Researcher: How can an antibody grip a largely helical surface that mixes charged side chains, polar amides and hydrophobic patches? The target is a THAP-type domain-containing protein from Macrosiphum euphorbiae, and the binder is an Fv.

Target: MPSNNCAVIGCDTKYTDKHIIRHRFPKDEETCGVWVQKSGNNNLLNKSPLQIFNYYIICEKHFDASCSTPGFKKLIRGSIPTLNLPGYSSGYSLAKKKKSN

Starting Fv: VH: QVQLVQSGAEVKKPGSSVKVSCKASGGSISRHYTSWVRQAPGQGLEWMGGIIPKFDLLNYAQKFQGRVTITADESTSTAYMELSSLRSEDTAVYYCARAPKIRYGILFFDIWGQGTMVTVSS VL: DIQMTQSPSTLSASVGDRVTITCRASQSISNLLAWYQQKPGKAPKLLIYKASTLQSGVPSRFSGSGSGTEFTLTISSLQPDDFATYYCQQEGLVLLTFGGGTKVEIK

Predicted starting complex, target first:
Amino acid sequence: MPSNNCAVIGCDTKYTDKHIIRHRFPKDEETCGVWVQKSGNNNLLNKSPLQIFNYYIICEKHFDASCSTPGFKKLIRGSIPTLNLPGYSSGYSLAKKKKSN
Amino acid sequence: QVQLVQSGAEVKKPGSSVKVSCKASGGSISRHYTSWVRQAPGQGLEWMGGIIPKFDLLNYAQKFQGRVTITADESTSTAYMELSSLRSEDTAVYYCARAPKIRYGILFFDIWGQGTMVTVSS
Amino acid sequence: DIQMTQSPSTLSASVGDRVTITCRASQSISNLLAWYQQKPGKAPKLLIYKASTLQSGVPSRFSGSGSGTEFTLTISSLQPDDFATYYCQQEGLVLLTFGGGTKVEIK
């Protein structure tokens, strides 16, 4: 059974948060690697995609709403986490990205 | 077989910005982590951040948060690093470097650009 | 942040010597450590990744060992081409860090 704790470093989602949707890592090596990088979680390094799929999750708070199918609470194939991730200031880096529109 | 070719040397005044380009010749940057690393004269290597364009993966070293912007143009296979509010201590050679295709999120850099000297002086 | 400490900072050696360079991480990094060689005016060149895996095209006189917090780069018999500065790098996902470097000079 995968852990109900979110794998993203700094995320406050706990196994006791019953109403938060949790997504397993994808099994393919490339997409799994992207999720591992986005998570910032060094405990996932050198684990196989299958090991990560079996034991780890990323909670819904890290995915844009467009990644989920309405009503079914499943990720669209190929989705990657983009929200509330370690490794950058969302205000500064994201503001420069969003300002162009 | 892939080569990373960087833009030429620049001389800048304090308070200005510099944007360095890194073109991947003979390959794509879309699925690779392209990193920026600088080296001040006589000093060691300092990681600044990196990008995987296809997956919109973007990391910045905390020291450079707020001053560095890393972007990429997949159609030209070119990554960019812009450093703003330049100071004399930003005088350095700036390298781009590429990791092999992402696997398990482990980052080591087997291909490096030639470096771009940026001199910040009054 | 994980701090990477290299020692020595400078090392004088002769051709034929066995050279040992040490890198210490402030926290365990498993085997996730790379070694680079850099000559003046040139970009770094990858020698070793995952602590002990030799990059293609690197001479077999180079070897790496260690895990956890202590890592070693060894040159079994120093050649003229090996006078350079060597850097370790932890291969972690976020906030990558390099060691301070070890300059190998002619004695």

Modeller: It has to cover the hydrophobic parts without burying polar groups that lack partners. Every complex here is a computed model, and every outcome is a prediction rather than a measurement. Numbering runs sequentially along each chain; binder residues carry VH or VL, and the others belong to the target. Each mutant is compared with the template, the best design so far.

Researcher: Is the mutant with VH arginine 31 to asparagine and VH isoleucine 102 to arginine predicted to bind more strongly?

Modeller: No, it is predicted to bind far more weakly. In the starting design, VH Arg31 forms a salt bridge with Glu30, and VH Ile102 lies against Gly33, Val34 and Gln37. The mutant has no reliable pose, so lost charge pairing and crowding of the helix are only possible causes. The starting design remains the template.

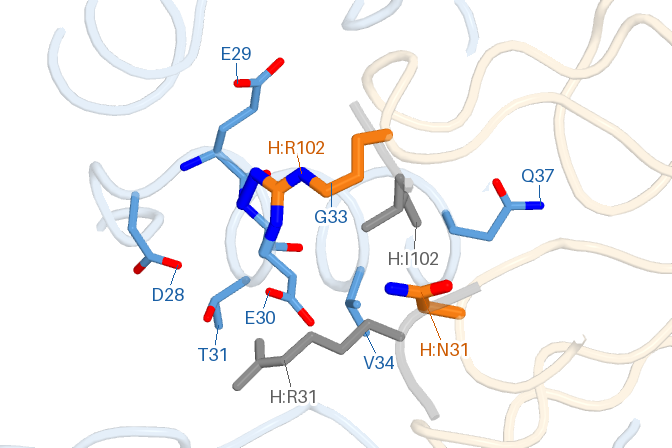
VH arginine 31 to asparagine and isoleucine 102 to arginine near Glu30, Val34 and Gln37, with old side chains gray, new ones orange and target residues blue. Only one of the repeated predictions is pictured each time, with dashes for its possible hydrogen bonds; the description keeps to bonds found in a majority of the models.

Researcher: In which direction do VH leucine 107 to aspartate and VL leucine 93 to tryptophan push binding?

Modeller: Downward, in the prediction, so neither is kept. VH Leu107 only grazes Gln37, while VL Leu93 rests against Val36, Gln37, Gly40, Asn41 and Leu45. Tryptophan may be too bulky, or aspartate costly to bury, but the mutant cannot be placed with enough confidence to tell.

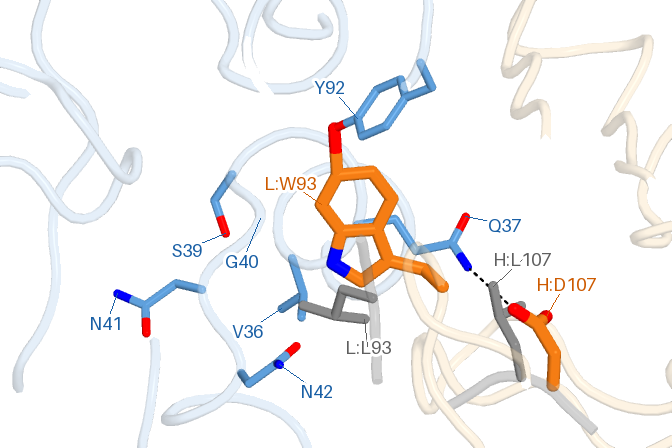
VL leucine 93 to tryptophan and VH leucine 107 to aspartate near Gln37, Gly40 and Asn42.

Researcher: Could VH phenylalanine 55 to tyrosine and VL leucine 93 to serine give a tighter hold?

Modeller: Yes, a far tighter predicted hold, and this becomes the template. VH Tyr55 keeps the packing against Glu30, Val34 and Ile80 and the backbone hydrogen bond to Lys38, and adds a hydrogen bond to Glu30. VL Ser93 trades leucine's packing for a hydrogen bond to Asn42. The pose shifts, with new hydrogen bonds from VH Asn59 to Gln37 and from the VL Val94 backbone to Asn42. Better polar pairing probably helps, though neither substitution can be credited alone.

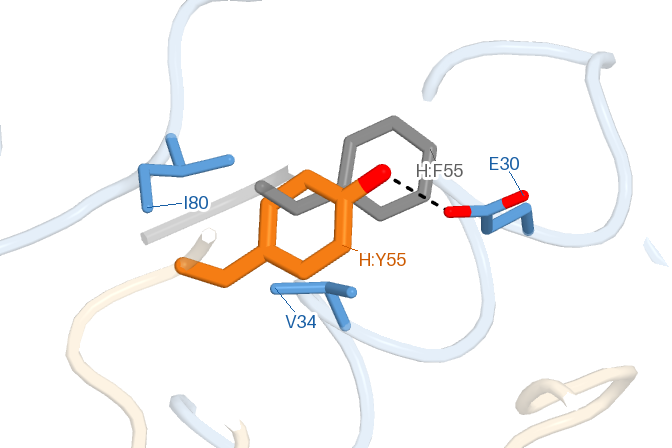
VH phenylalanine 55 to tyrosine beside Glu30, Val34 and Ile80.

Researcher: Identify the impact of VH tyrosine 104 to proline.

Modeller: Predicted binding strength increases, and proline joins the template. VH Tyr104 hydrogen-bonds to Glu29 and contacts Ser48 and Pro49. VH Pro104 instead nestles among Cys32, Gly33, Val36 and Ile52. A compact nonpolar ring seems to suit this patch between helices.

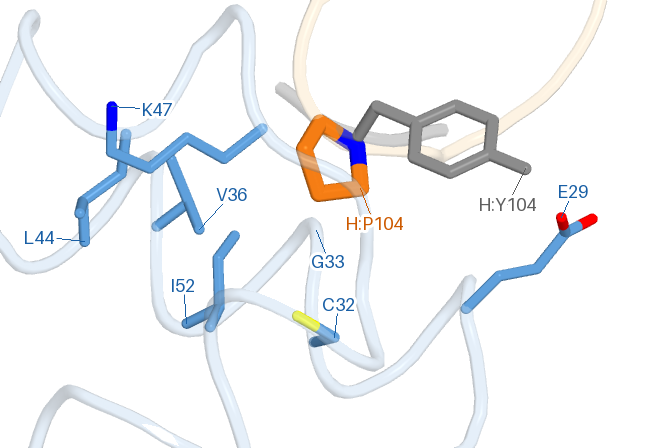
VH tyrosine 104 to proline with Glu29, Cys32, Val36 and Ile52.

Researcher: Do VH isoleucine 102 to phenylalanine and VH proline 104 to valine tend to improve or spoil binding?

Modeller: Neither, by the prediction, so the template stands. VH Ile102 now touches Glu30 and Gly33, whereas phenylalanine covers Gly33, Val34 and Gln37. VH Val104 retains Cys32 and Ile52 and reaches Leu45. However, the template's salt bridge from VH Lys101 to Glu29 disappears, as does its backbone hydrogen bond from VH Gly105 to Leu45. Gains and losses may cancel.

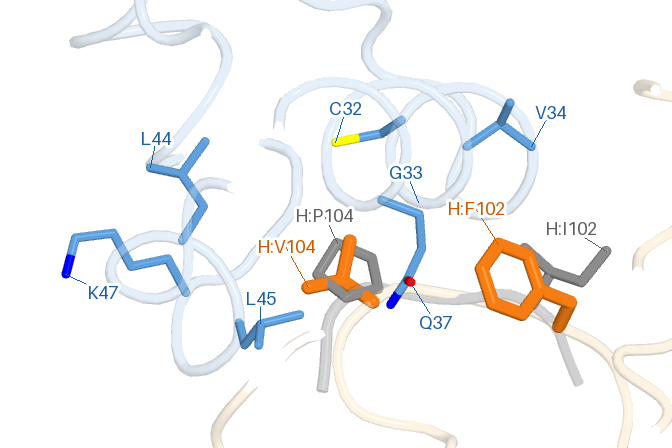
VH isoleucine 102 to phenylalanine and proline 104 to valine near Cys32, Val34 and Leu45.

Researcher: Is the mutant with VH arginine 103 to alanine and VL valine 94 to leucine expected to bind more strongly?

Modeller: Yes, stronger binding is predicted, and both carry forward. VH Ala103 gives up arginine's salt bridge but still touches Glu29, against which VH Lys101 now also packs. VL Leu94 keeps valine's contacts with Gln37, Asn42 and Leu45 and extends to Gly40. Added packing may outweigh the lost salt bridge, but the two effects are not separated.

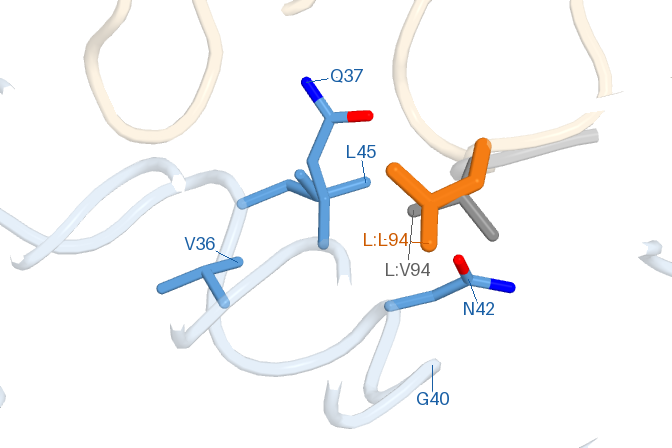
VL valine 94 to leucine beside Gln37, Gly40, Asn42 and Leu45.

Researcher: Which way do VL glycine 92 to proline and VL leucine 95 to phenylalanine push binding?

Modeller: Downward, as modelled, and the template stays. VL Pro92 presses on Asn42, which glycine only brushes, and VL Phe95 reaches Tyr88, where leucine has no lasting contact. Meanwhile VH Asn59 loses its hydrogen bond to Gln37, and VH Pro104 loses Cys32 and Pro49. The local gains seem to cost more useful contacts elsewhere.

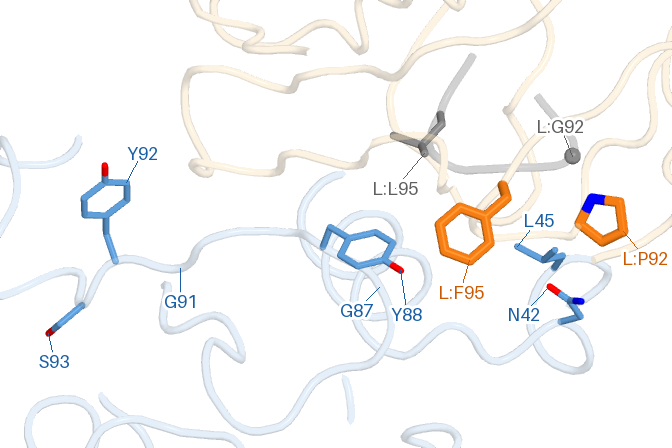
VL glycine 92 to proline and leucine 95 to phenylalanine near Asn42, Leu45 and Tyr88.

Researcher: Could VH isoleucine 102 to valine and VH glycine 105 to proline tighten the hold?

Modeller: No, the predicted hold is looser, so both are dropped. VH Val102 keeps Glu30 but loses Gly33. VH Pro105 gains packing along the helix, yet proline lacks a backbone NH, and glycine's hydrogen bond with Leu45 is gone. The pose shifts and VH Lys101 loses its salt bridge, suggesting that the loop sits less well.

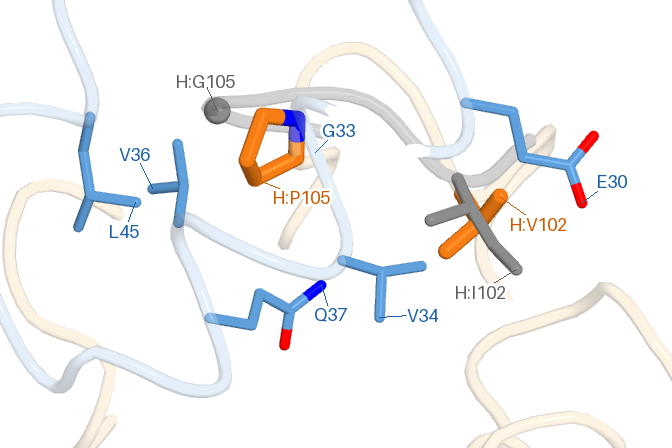
VH isoleucine 102 to valine and glycine 105 to proline near Glu30, Gly33 and Leu45.

Researcher: Identify the impact of VH isoleucine 102 to leucine.

Modeller: Predicted binding is essentially unaffected, and the template is unchanged. Leucine keeps Glu30 and loses Gly33, so that second contact appears dispensable.

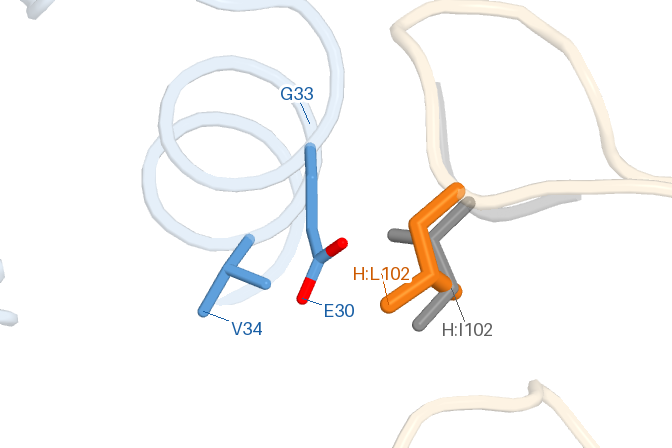
VH isoleucine 102 to leucine beside Glu30, Gly33 and Val34.

Researcher: Does VH isoleucine 102 to valine alone improve or spoil binding?

Modeller: It is predicted to do neither, so isoleucine stays. Valine touches Glu30 and Gly33 just as isoleucine does. This points to VH Pro105 as the liability in the earlier pair.

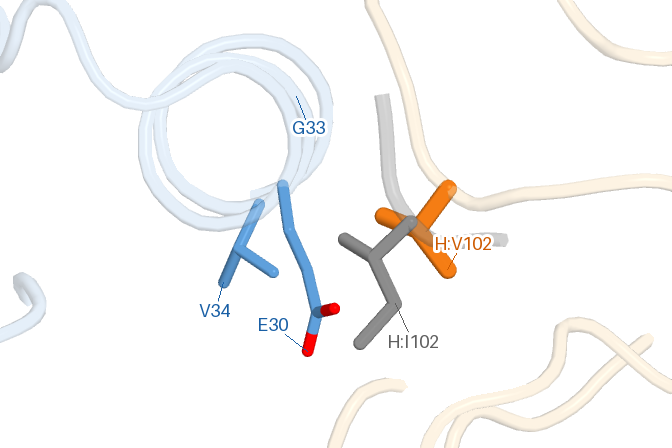
VH isoleucine 102 to valine beside Glu30, Gly33 and Val34.

Researcher: Is VH isoleucine 102 to leucine with VH alanine 103 to glycine predicted to bind more strongly?

Modeller: No, predicted binding is comparable, and the template holds. VH Leu102 again touches only Glu30, while VH Gly103 merely skims Glu29 and Gly33. Alanine's packing against Glu29 apparently adds little.

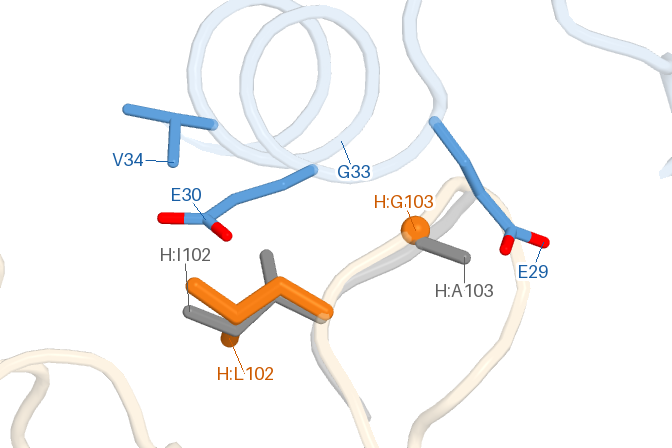
VH isoleucine 102 to leucine and alanine 103 to glycine near Glu29, Glu30 and Gly33.

Researcher: In which direction does VL glycine 92 to phenylalanine push binding?

Modeller: Downward, in the prediction, so glycine remains. Both residues only brush Asn42 and Leu45, with phenylalanine also grazing Asn43, so the contacts do not explain the drop. Since the mutant carrying proline here also falls back, the loop may need glycine's backbone freedom.

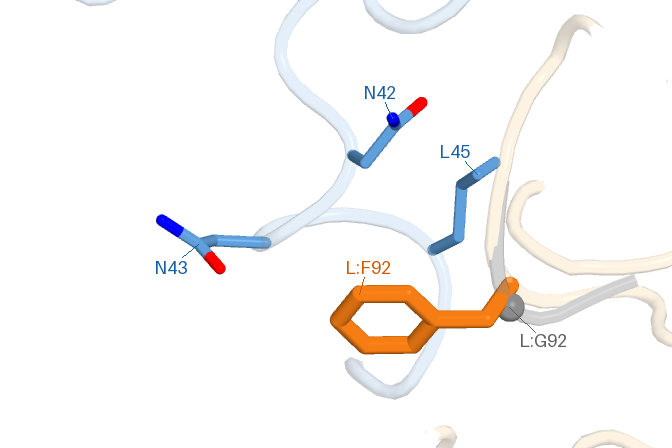
VL glycine 92 to phenylalanine near Asn42, Asn43 and Leu45.

Researcher: Could VH phenylalanine 108 to tyrosine give a tighter hold?

Modeller: No, the computed hold stays similar, and the template is retained. Neither ring makes sustained contact with the target, so the hydroxyl presumably finds no partner there.

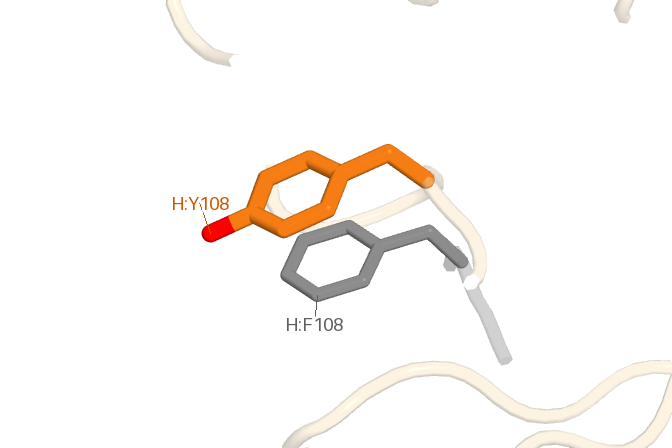
VH phenylalanine 108 to tyrosine, with no target residue close enough to be drawn.

Researcher: Identify the impact of VH leucine 57 to isoleucine and VH asparagine 59 to glutamine.

Modeller: Modelled binding strength is about the same, so neither is adopted. VH Ile57 keeps Gln37 and Lys38 and adds Val34. VH Gln59 exchanges the hydrogen bond to Gln37 for contact with Tyr88, in what looks like an even trade overall.

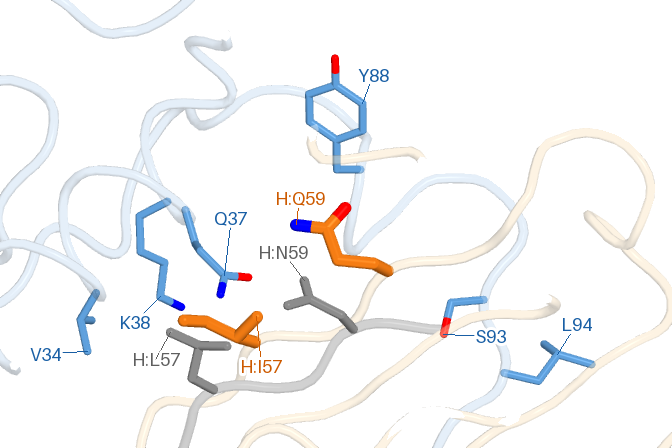
VH leucine 57 to isoleucine and asparagine 59 to glutamine near Val34, Gln37, Lys38 and Tyr88.

Researcher: Do VH aspartate 56 to asparagine and VL leucine 32 to glycine tend to improve or spoil binding?

Modeller: Neither, as predicted, and the template stays. VH Asn56 preserves the backbone hydrogen bond to Lys38 but loses Lys97, and VL Gly32 gives up leucine's contacts with Leu45 and Asn46. Those side-chain contacts seem to be secondary.

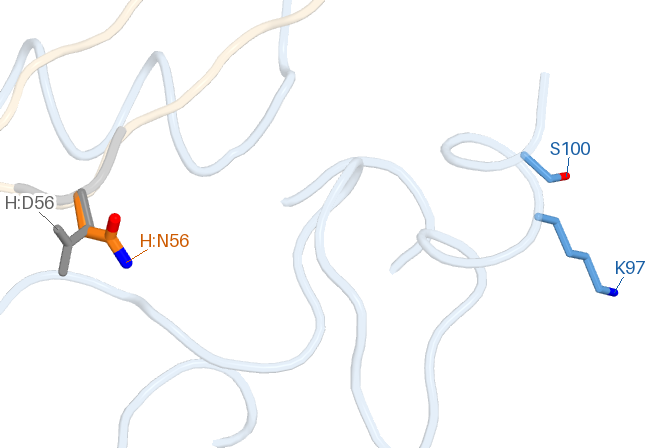
VH aspartate 56 to asparagine near Lys97 and Ser100.

Researcher: Which design comes out best overall?

Modeller: The one carrying VH Tyr55, VH Ala103, VH Pro104, VL Ser93 and VL Leu94. It is predicted to bind far better than the starting design, with a confidently modelled interface.

Final Fv: VH: QVQLVQSGAEVKKPGSSVKVSCKASGGSISRHYTSWVRQAPGQGLEWMGGIIPKYDLLNYAQKFQGRVTITADESTSTAYMELSSLRSEDTAVYYCARAPKIAPGILFFDIWGQGTMVTVSS VL: DIQMTQSPSTLSASVGDRVTITCRASQSISNLLAWYQQKPGKAPKLLIYKASTLQSGVPSRFSGSGSGTEFTLTISSLQPDDFATYYCQQEGSLLLTFGGGTKVEIK

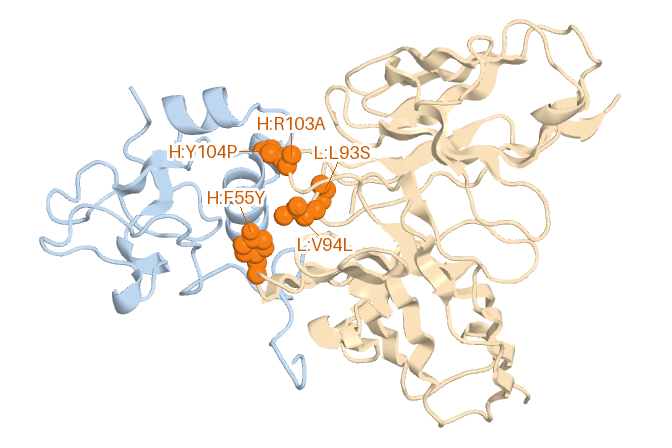
The whole final complex, with the target pale blue, the binder pale orange and side chains that differ from the start as orange spheres.

Researcher: What does this target want from a binder?

Modeller: The predictions favor a compact nonpolar residue at VH 104 against Cys32 and Ile52, with proline giving the one gain traced to a single substitution. From paired substitutions, they favor tyrosine at VH 55 to bond with Glu30, serine at VL 93 to bond with Asn42, and leucine at VL 94 to cover Gly40 and Leu45. VH Arg31 and VH Lys101 pair with Glu30 and Glu29. VH 102 accepts isoleucine, leucine or valine, and VH 103 can be small.

They also favor keeping glycine at VL 92 and VH 105. The combinations to avoid are VH Asn31 with VH Arg102, and VH Asp107 with VL Trp93. Extra packing is not expected to help when it displaces the hydrogen bonds and salt bridges around it.